The target was an IS3/IS911 family transposase from Cellulosilyticum, or possibly one domain of it. Its site was a mostly helical surface with adjoining loops, offering a mix of charged, polar and hydrophobic side chains.

Target sequence: MYNKYSEQMKEETAIYILESGKSITIASKELEINVNTACRWINKYKKKHGIISNENKPASSDEMQDKIKDLEKQLKARDREITHHKKQLENEQEKVEILKKSLLIFMEPHA

The starting antibody Fv: VH: QVQLQQPGSELVRPGASVKLSCKASGYTGGLFFPHWVKQRPGQGLEWIGNIFTFNRQTNYNEKFKRKATLTVDTSSNTAYMELSSLTSEDSAVYFCTVALLLYWGQGTSVTVSS VL: DVVMTQTPLSLPVSLGDQASISCRSSQSLLDSDGNASLHWYLQKPGQSPKLLIYKVSNRISGVPDRFSGSGSGTDFTLKISRVEAEDLGVYFCSQLLNFINTFGGGTKLEIK

Computed backbone of the complex, before any changes:
Amino acid sequence: MYNKYSEQMKEETAIYILESGKSITIASKELEINVNTACRWINKYKKKHGIISNENKPASSDEMQDKIKDLEKQLKARDREITHHKKQLENEQEKVEILKKSLLIFMEPHA
Amino acid sequence: QVQLQQPGSELVRPGASVKLSCKASGYTGGLFFPHWVKQRPGQGLEWIGNIFTFNRQTNYNEKFKRKATLTVDTSSNTAYMELSSLTSEDSAVYFCTVALLLYWGQGTSVTVSS
Amino acid sequence: DVVMTQTPLSLPVSLGDQASISCRSSQSLLDSDGNASLHWYLQKPGQSPKLLIYKVSNRISGVPDRFSGSGSGTDFTLKISRVEAEDLGVYFCSQLLNFINTFGGGTKLEIK
């Protein structure tokens, strides 16, 4: 499929993705390259330089649990941020409502 | 098998600039993404920055943005780093490295003295 | 900015001992594909650094199997099961995020 790309271009792309420090999925999407194609180019580059001998295997059960714990930690942190911002918004809305009610009282006519 | 050739030493005066070279061999016409790393005597490694040869995109450690300038000459397969406004704190060994910091030069020892 | 903290700064050992070196990052290094760009280097006296471990646990070709890496999104460990004389030197962890590399402060592995 990608035989029309030069070997130099394939290697340049692989190095760019690897040097980006981004996930292959994100980097390949930004470059508009099919992720499976990017993986093949990256693996060829890694083998050429003795970086790894084979593909990354799916994470073991223990590795998966560690990833889940980290993602849960990130979610909890984001939830706390959301809760904080919601509380700030509610406080500002309450201030506005108090001001509105105060204006109505001052505007009431006296008989 | 990539070999990176760097000059052994440079002696420079405070306030001057120096341009360090890193020539790659065994890596013909290929992708070249040089990085530069500083190491002061008895201290650890500080990453300075890198440059993509094909589009000249540069990335710098914020500490070095106003100190270092990275360039490449693809016709000679040579990477350059210019260090400006030198002070004694710039006295260090400077390594070039490529391929995800897999291949390293032997480093250039820069000495800034009056 | 990501801060990489290595402990210990100095690790005295006897030959044949197990050694364990810690590297911690100020933020998670896990990406959406479940990988972390955390690498380990050894710098022997008078030499340039050498890459030992790529992406947490993958040994570079020629690195003995007594070296192993492990870790999570923020805490990483390099273990040497039986230290040999050629293993002595300074070990650095490094991370890569959005084209920016950061080294840890280093751990000197030396004889007691």

Numbering runs sequentially along each chain. Binder residues carry a VH or VL label, and unlabelled residues belong to the target. All structures and effects on binding were computed, and none was measured. Each mutant was compared with the parent, the best design up to that point.

My guess from the modelling was that VH L100F with VL L30F weakened binding. In CDR-H3, VH Phe100 kept the leucine's packing on Leu18 and Glu19 and its backbone hydrogen bond to Glu19. In CDR-L1, VL Phe30 lost the contact with Lys67. Either that loss or the added bulk could have been responsible.

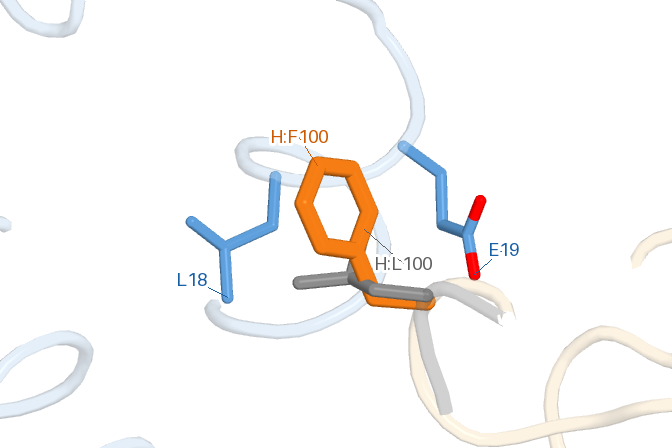
VH L100F near Leu18 and Glu19, with the old side chain in gray (overlaid on the new pose), the new one in orange and target residues in blue. Only one of the repeated predictions is pictured each time, with dashes for its possible hydrogen bonds; the discussion ignores those that don't recur across predictions.

Note on VL F99K: predicted binding went down sharply. VL Phe99 in CDR-L3 had rested against Tyr16, Glu19 and Ser20, with a backbone hydrogen bond to Ser20. The lysine mutant could not be placed reliably on the target. A flexible, charged chain was probably a poor replacement for the ring, even with a glutamate nearby.

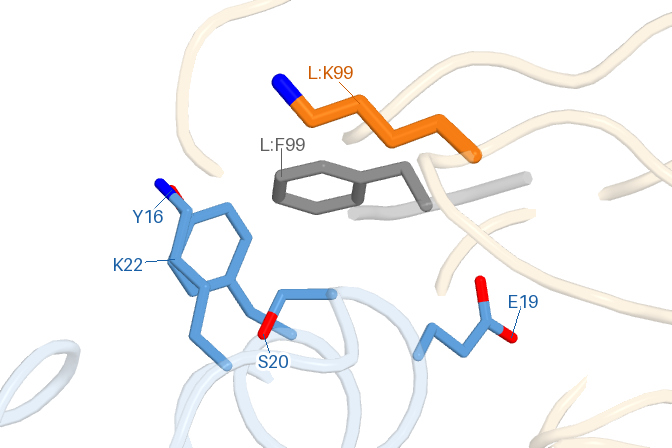
VL F99K with Tyr16, Glu19, Ser20 and Lys22.

The modelled interaction of the VH L31H and F33R mutant lost strength against the parent. In CDR-H1, VH His31 traded packing on Glu11, Glu12 and Ile15 for a hydrogen bond to Gln8. VH Arg33 formed a salt bridge with Glu19 but also let go of Ile15. The new polar bonds apparently could not repay the lost hydrophobic cover.

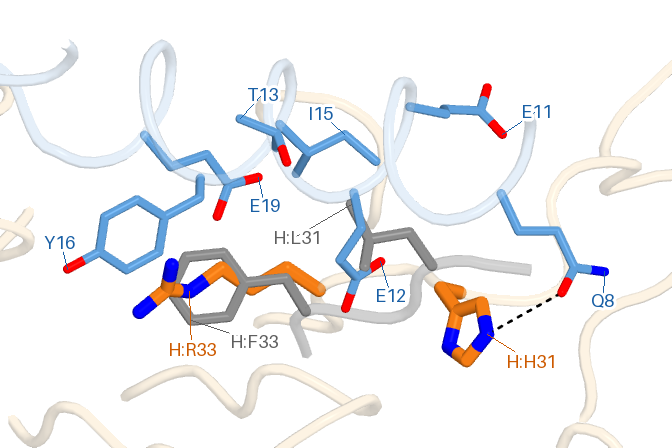
VH L31H and F33R with Gln8, Glu11, Glu12, Ile15 and Glu19.

Per the model, VL R59Y probably boosted affinity. The CDR-L2 arginine had made no lasting contact, whereas the tyrosine lay against Asn54 and formed a backbone hydrogen bond with Ile52. VH Phe33 also picked up Tyr16. The substitution may have helped the two backbones pair, and this mutant became the parent.

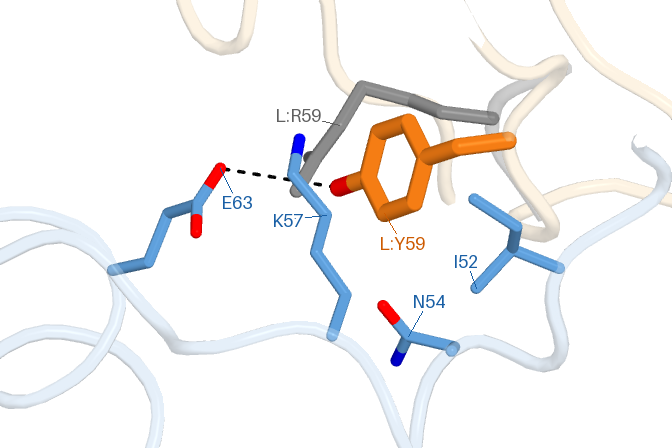
VL R59Y with Ile52, Asn54, Lys57 and Glu63.

My guess was that VL Y59D with VL S61Y left predicted binding about unchanged. Both positions kept their backbone hydrogen bonds, to Ile52 and Gly50 respectively, while VL Asp59 packed on Ile52 instead of Asn54. Main-chain pairing seemed to matter more here than the particular side chains. The parent stayed.

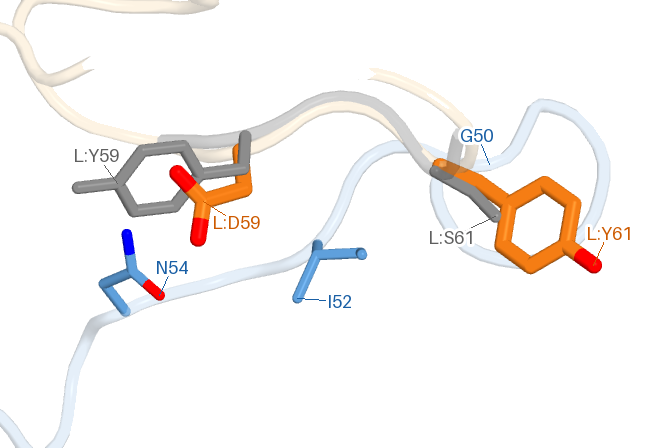
VL Y59D and S61Y with Gly50, Ile52 and Asn54.

Note on VL N58D with VL L96N: computed binding went up. VL Asp58 kept the asparagine's contacts with Ser53 and the Asn54 backbone, adding a salt bridge to Lys46 and packing on Ile52. In CDR-L3, VL Asn96 exchanged packing on Glu19, Ser20 and Gly21 for hydrogen bonds to the backbone of Leu18 and Glu19. An amide suits the exposed carbonyls at a helix end, but either substitution could have supplied the gain. Both were carried forward.

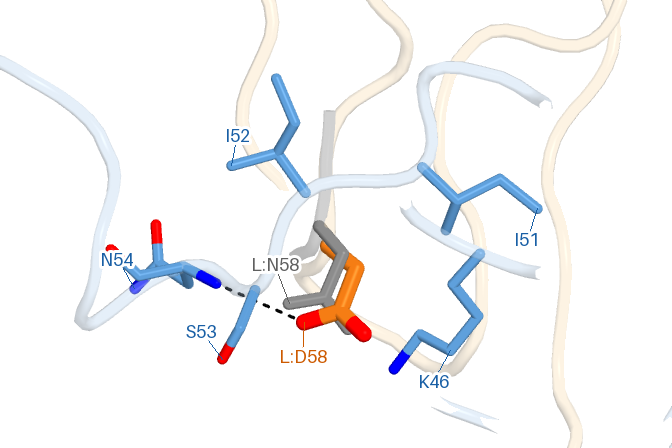
VL N58D with Lys46, Ile52, Ser53 and Asn54.

The VH G29D mutant roughly kept the parent's predicted strength. The CDR-H1 glycine had no stable contact in this parent, and the aspartate sat near the like-charged Glu11 without finding a partner. It was not adopted.

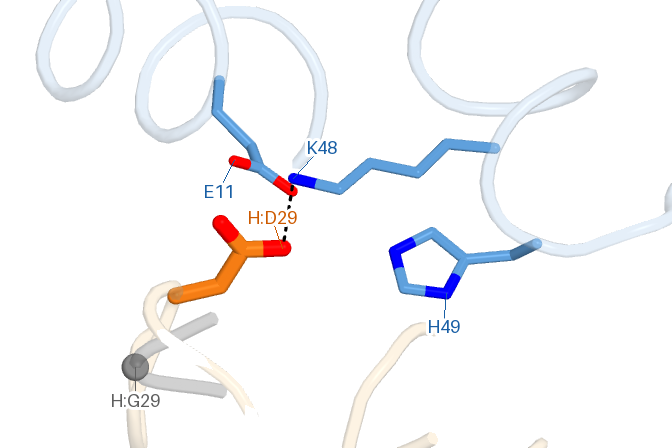
VH G29D with Glu11, Lys48 and His49.

Per the model, VH T28S, G29D, F32Y and A99V together probably raised affinity. VH Ser28 gave up the threonine's contacts with Lys48. VH Asp29, though still near Glu11, now formed a salt bridge with Lys48 and hydrogen bonds to Tyr45 and His49. VH Tyr32 kept the phenylalanine's packing on Gln8, Glu11, Glu12 and Ile15 and added a hydrogen bond to Glu11. In CDR-H3, VH Val99 pressed on Tyr45 and His49, where alanine had only grazed the target.

Since VH G29D alone had been neutral, any benefit from it presumably depended on the accompanying substitutions. All four entered the new parent.

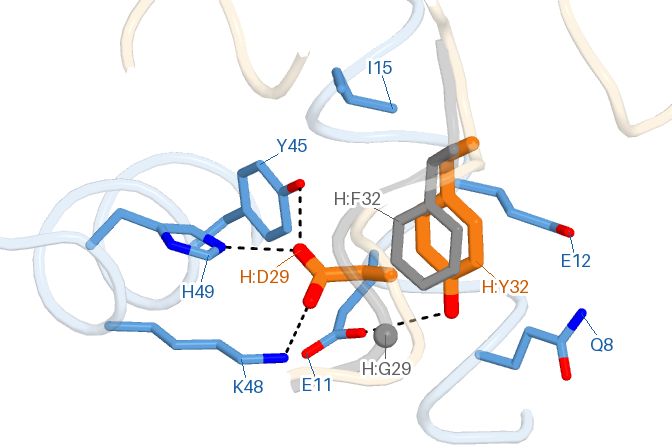
VH G29D and F32Y with Glu11, Ile15, Tyr45, Lys48 and His49.

My guess from the computed result was that VH L100Y weakened binding. The tyrosine held on to Leu18 and Glu19, but both it and VH Phe33 lost Ile15. The ring was probably too bulky to sit where leucine had.

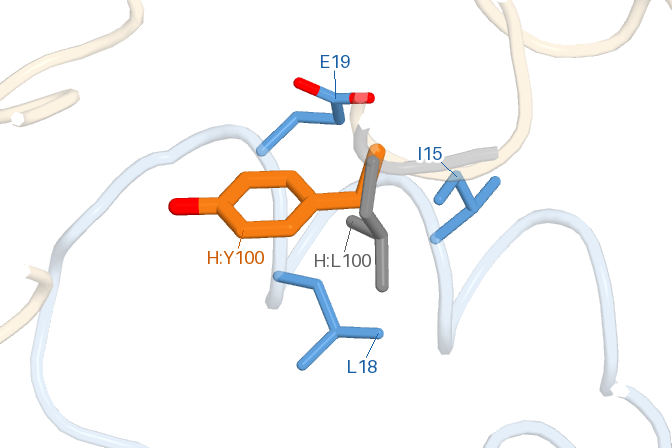
VH L100Y with Ile15, Leu18 and Glu19.

Note on VH F52H with VL S57G: predicted binding stayed put. In CDR-H2, VH His52 retained Tyr16 but lost Glu12, and in CDR-L2, VL Gly57 only brushed Asn54, on which the serine had packed. These contacts appeared dispensable, and the parent was retained.

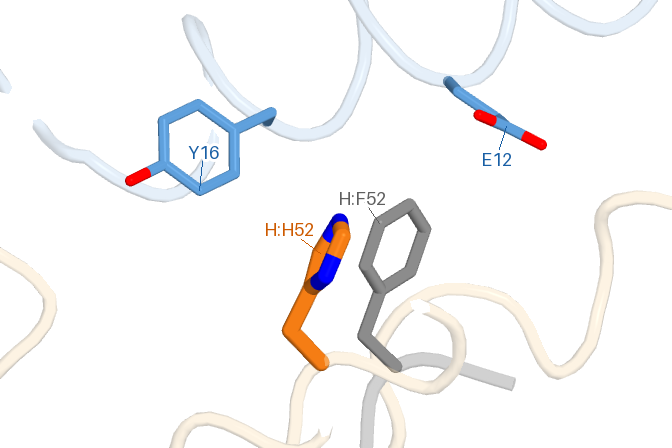
VH F52H with Glu12 and Tyr16.

The mutant combining VH R56G and L100V with VL Y59R and L97I was predicted to hold about the parent's strength. VH position 56 remained out of contact, and VL position 97 still only skimmed Ser20 and Gly21. VH Val100 lost Ile15, so that loss alone seemed insufficient to explain the tyrosine result. VL Arg59 gave up the Ile52 hydrogen bond and sat near the like-charged Lys57, and the VL Asp58 salt bridge disappeared. The contacts did not explain why so little changed, and nothing was carried forward.

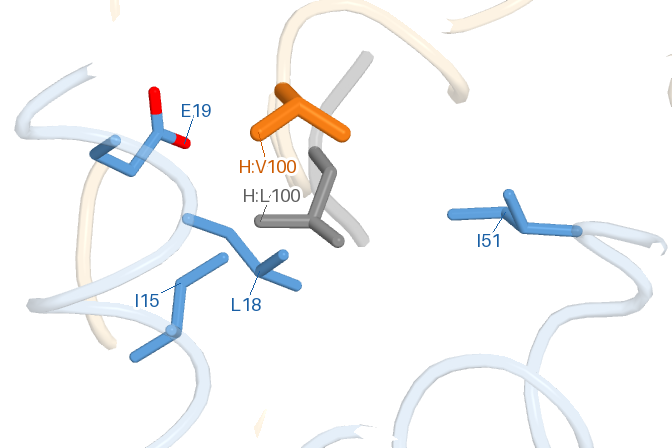
VH L100V with Ile15, Leu18, Glu19 and Ile51.

Per the model, VL S32Y probably did not alter affinity. The CDR-L1 serine's hydrogen bond to Ser23 gave way to packing on Thr25 and Ile26 and a backbone hydrogen bond to Lys67. It looked like an even trade, and the parent stayed.

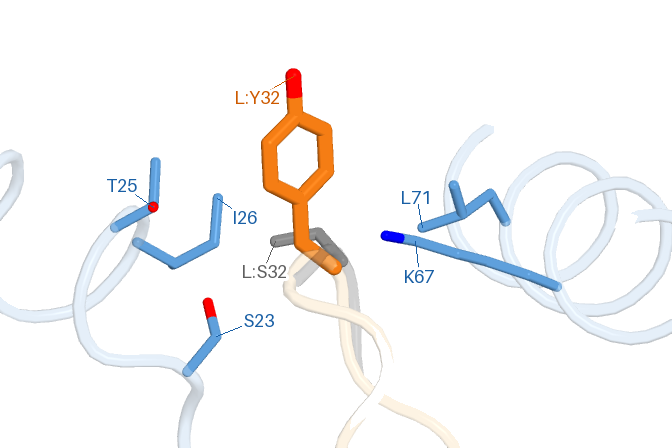
VL S32Y with Ser23, Thr25, Ile26 and Lys67.

My guess, going by the prediction, was that VH H35A with VL S61G greatly weakened binding. VH His35 in CDR-H1 had packed on Glu19 and hydrogen-bonded to it, and alanine did neither. VL Gly61 lost its packing on Gly50 but kept the backbone bond. The pose shifted, and VH Asp29 came away from Tyr45. Loss of the histidine was the likelier cause, though it was never tested alone.

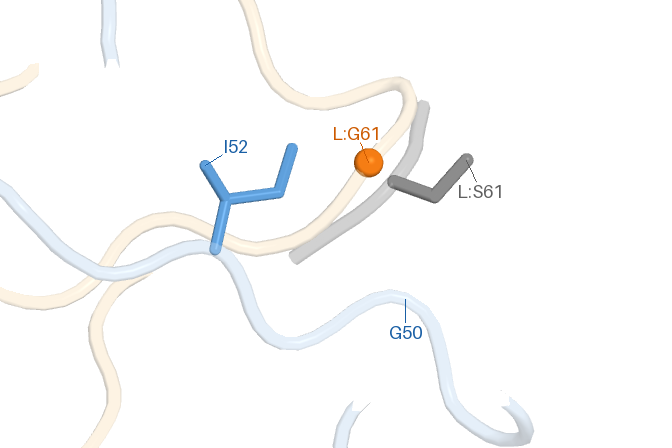
VL S61G with Gly50 and Ile52.

Note on VH F52L with VL S61P: modelled binding went down. VH Leu52 kept Tyr16 and lost Glu12, much as the tolerated histidine had. VL Pro61 still touched Gly50 but lost the backbone hydrogen bond, which made proline, with no amide hydrogen to donate, the stronger suspect. VH His35 also lost its packing on Glu19.

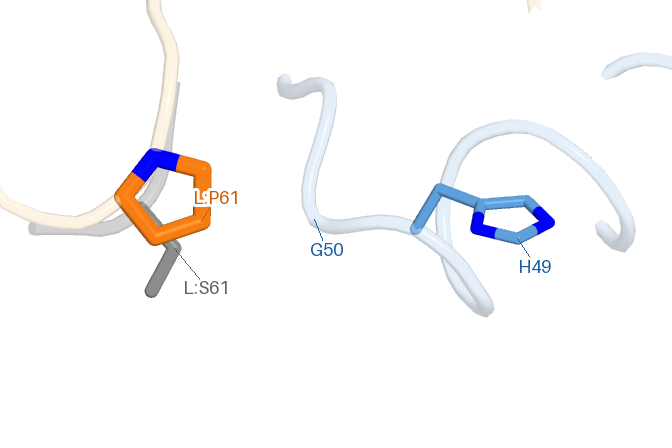
VL S61P with His49 and Gly50.

The computed interaction of the VL S57Y mutant was about as strong as the parent's. Serine had touched only Asn54, while tyrosine also reached Lys57 and Pro58 and made hydrogen bonds with Asn54 and Glu63. These extra contacts may have been too exposed to add much, and the substitution was not kept.

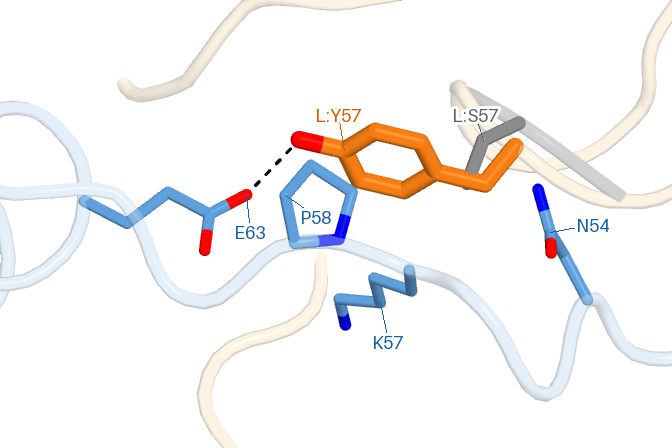
VL S57Y with Asn54, Lys57, Pro58 and Glu63.

Per the model, VH L100Y with VL D31L probably lowered affinity. VH Tyr100 lost both Ile15 and Leu18. In CDR-L1, VL Leu31 added Lys22 to the aspartate's contact with Ser23, but nearby VL Asp33 lost its hydrogen bonds to Ile24 and Thr25. Because VH L100Y had already scored worse alone, the leucine's share was unclear.

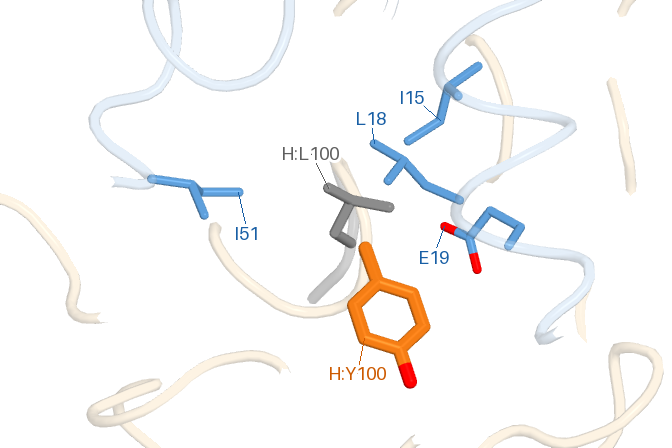
VH L100Y with Ile15, Leu18, Glu19 and Ile51.

My guess was that VH F52I with VL S32P left computed binding essentially unchanged. VH Ile52 kept Tyr16 and lost Glu12, while VL Pro32 swapped the Ser23 hydrogen bond for packing on Ile26. VH Phe54 gained Ile15 and Tyr16, perhaps offsetting packing lost elsewhere in VH. The parent was not replaced.

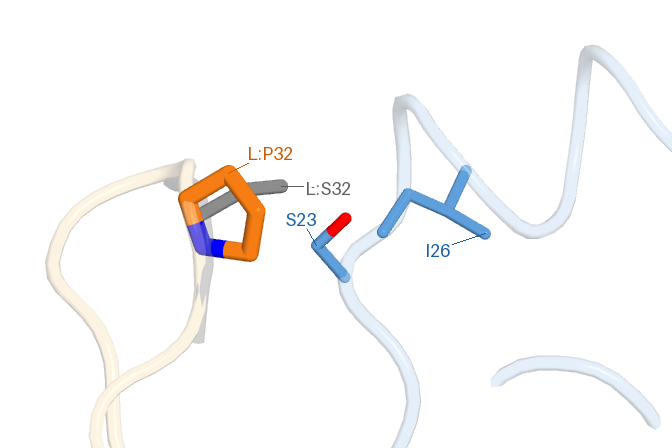
VL S32P with Ser23 and Ile26.

The best design overall carried VH T28S, G29D, F32Y and A99V with VL N58D, R59Y and L96N. It had a confidently modelled interface and was predicted to bind far better than the start.

Final sequences: VH: QVQLQQPGSELVRPGASVKLSCKASGYSDGLYFPHWVKQRPGQGLEWIGNIFTFNRQTNYNEKFKRKATLTVDTSSNTAYMELSSLTSEDSAVYFCTVVLLLYWGQGTSVTVSS VL: DVVMTQTPLSLPVSLGDQASISCRSSQSLLDSDGNASLHWYLQKPGQSPKLLIYKVSDYISGVPDRFSGSGSGTDFTLKISRVEAEDLGVYFCSQNLNFINTFGGGTKLEIK

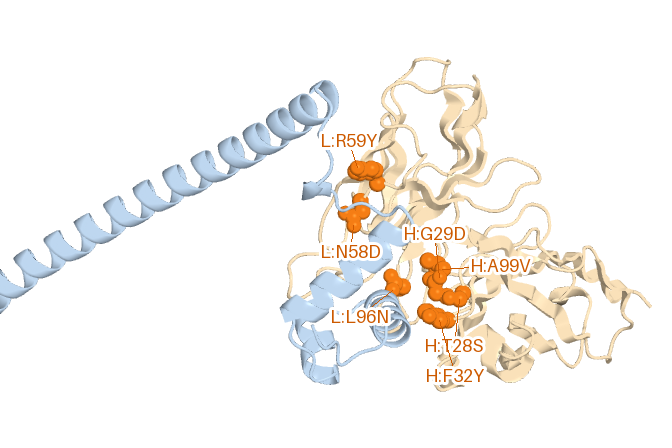
The final complex, with the target in pale blue, the binder in pale orange and side chains that differ from the start as orange spheres.

The predictions favored a binder that enclosed the helix around Ile15, Tyr16 and Glu19. That meant aromatic rings at VH 32, VH 33 and VL 99, a modest aliphatic side chain at VH 100, and histidine at VH 35 to hydrogen-bond with Glu19. Asparagine at VL 96 suited the backbone at the end of that helix.

Around Tyr45 to His49, the favored design placed aspartates at VL 58 and VH 29 opposite Lys46 and Lys48, with valine at VH 99 against Tyr45 and His49, though these gains all came in combinations. The loop from Gly50 to Ile52 favored backbone pairing with VL 61 and VL 59, where tyrosine improved on arginine. VH 52, VL 32 and VL 57 accepted varied side chains without predicted gain.

The predictions argued against lysine at VL 99, large rings at VH 100 and trading the hydrophobic cover of Ile15 for polar bonds. With less certainty, they also argued against removing VH His35 or placing proline at VL 61.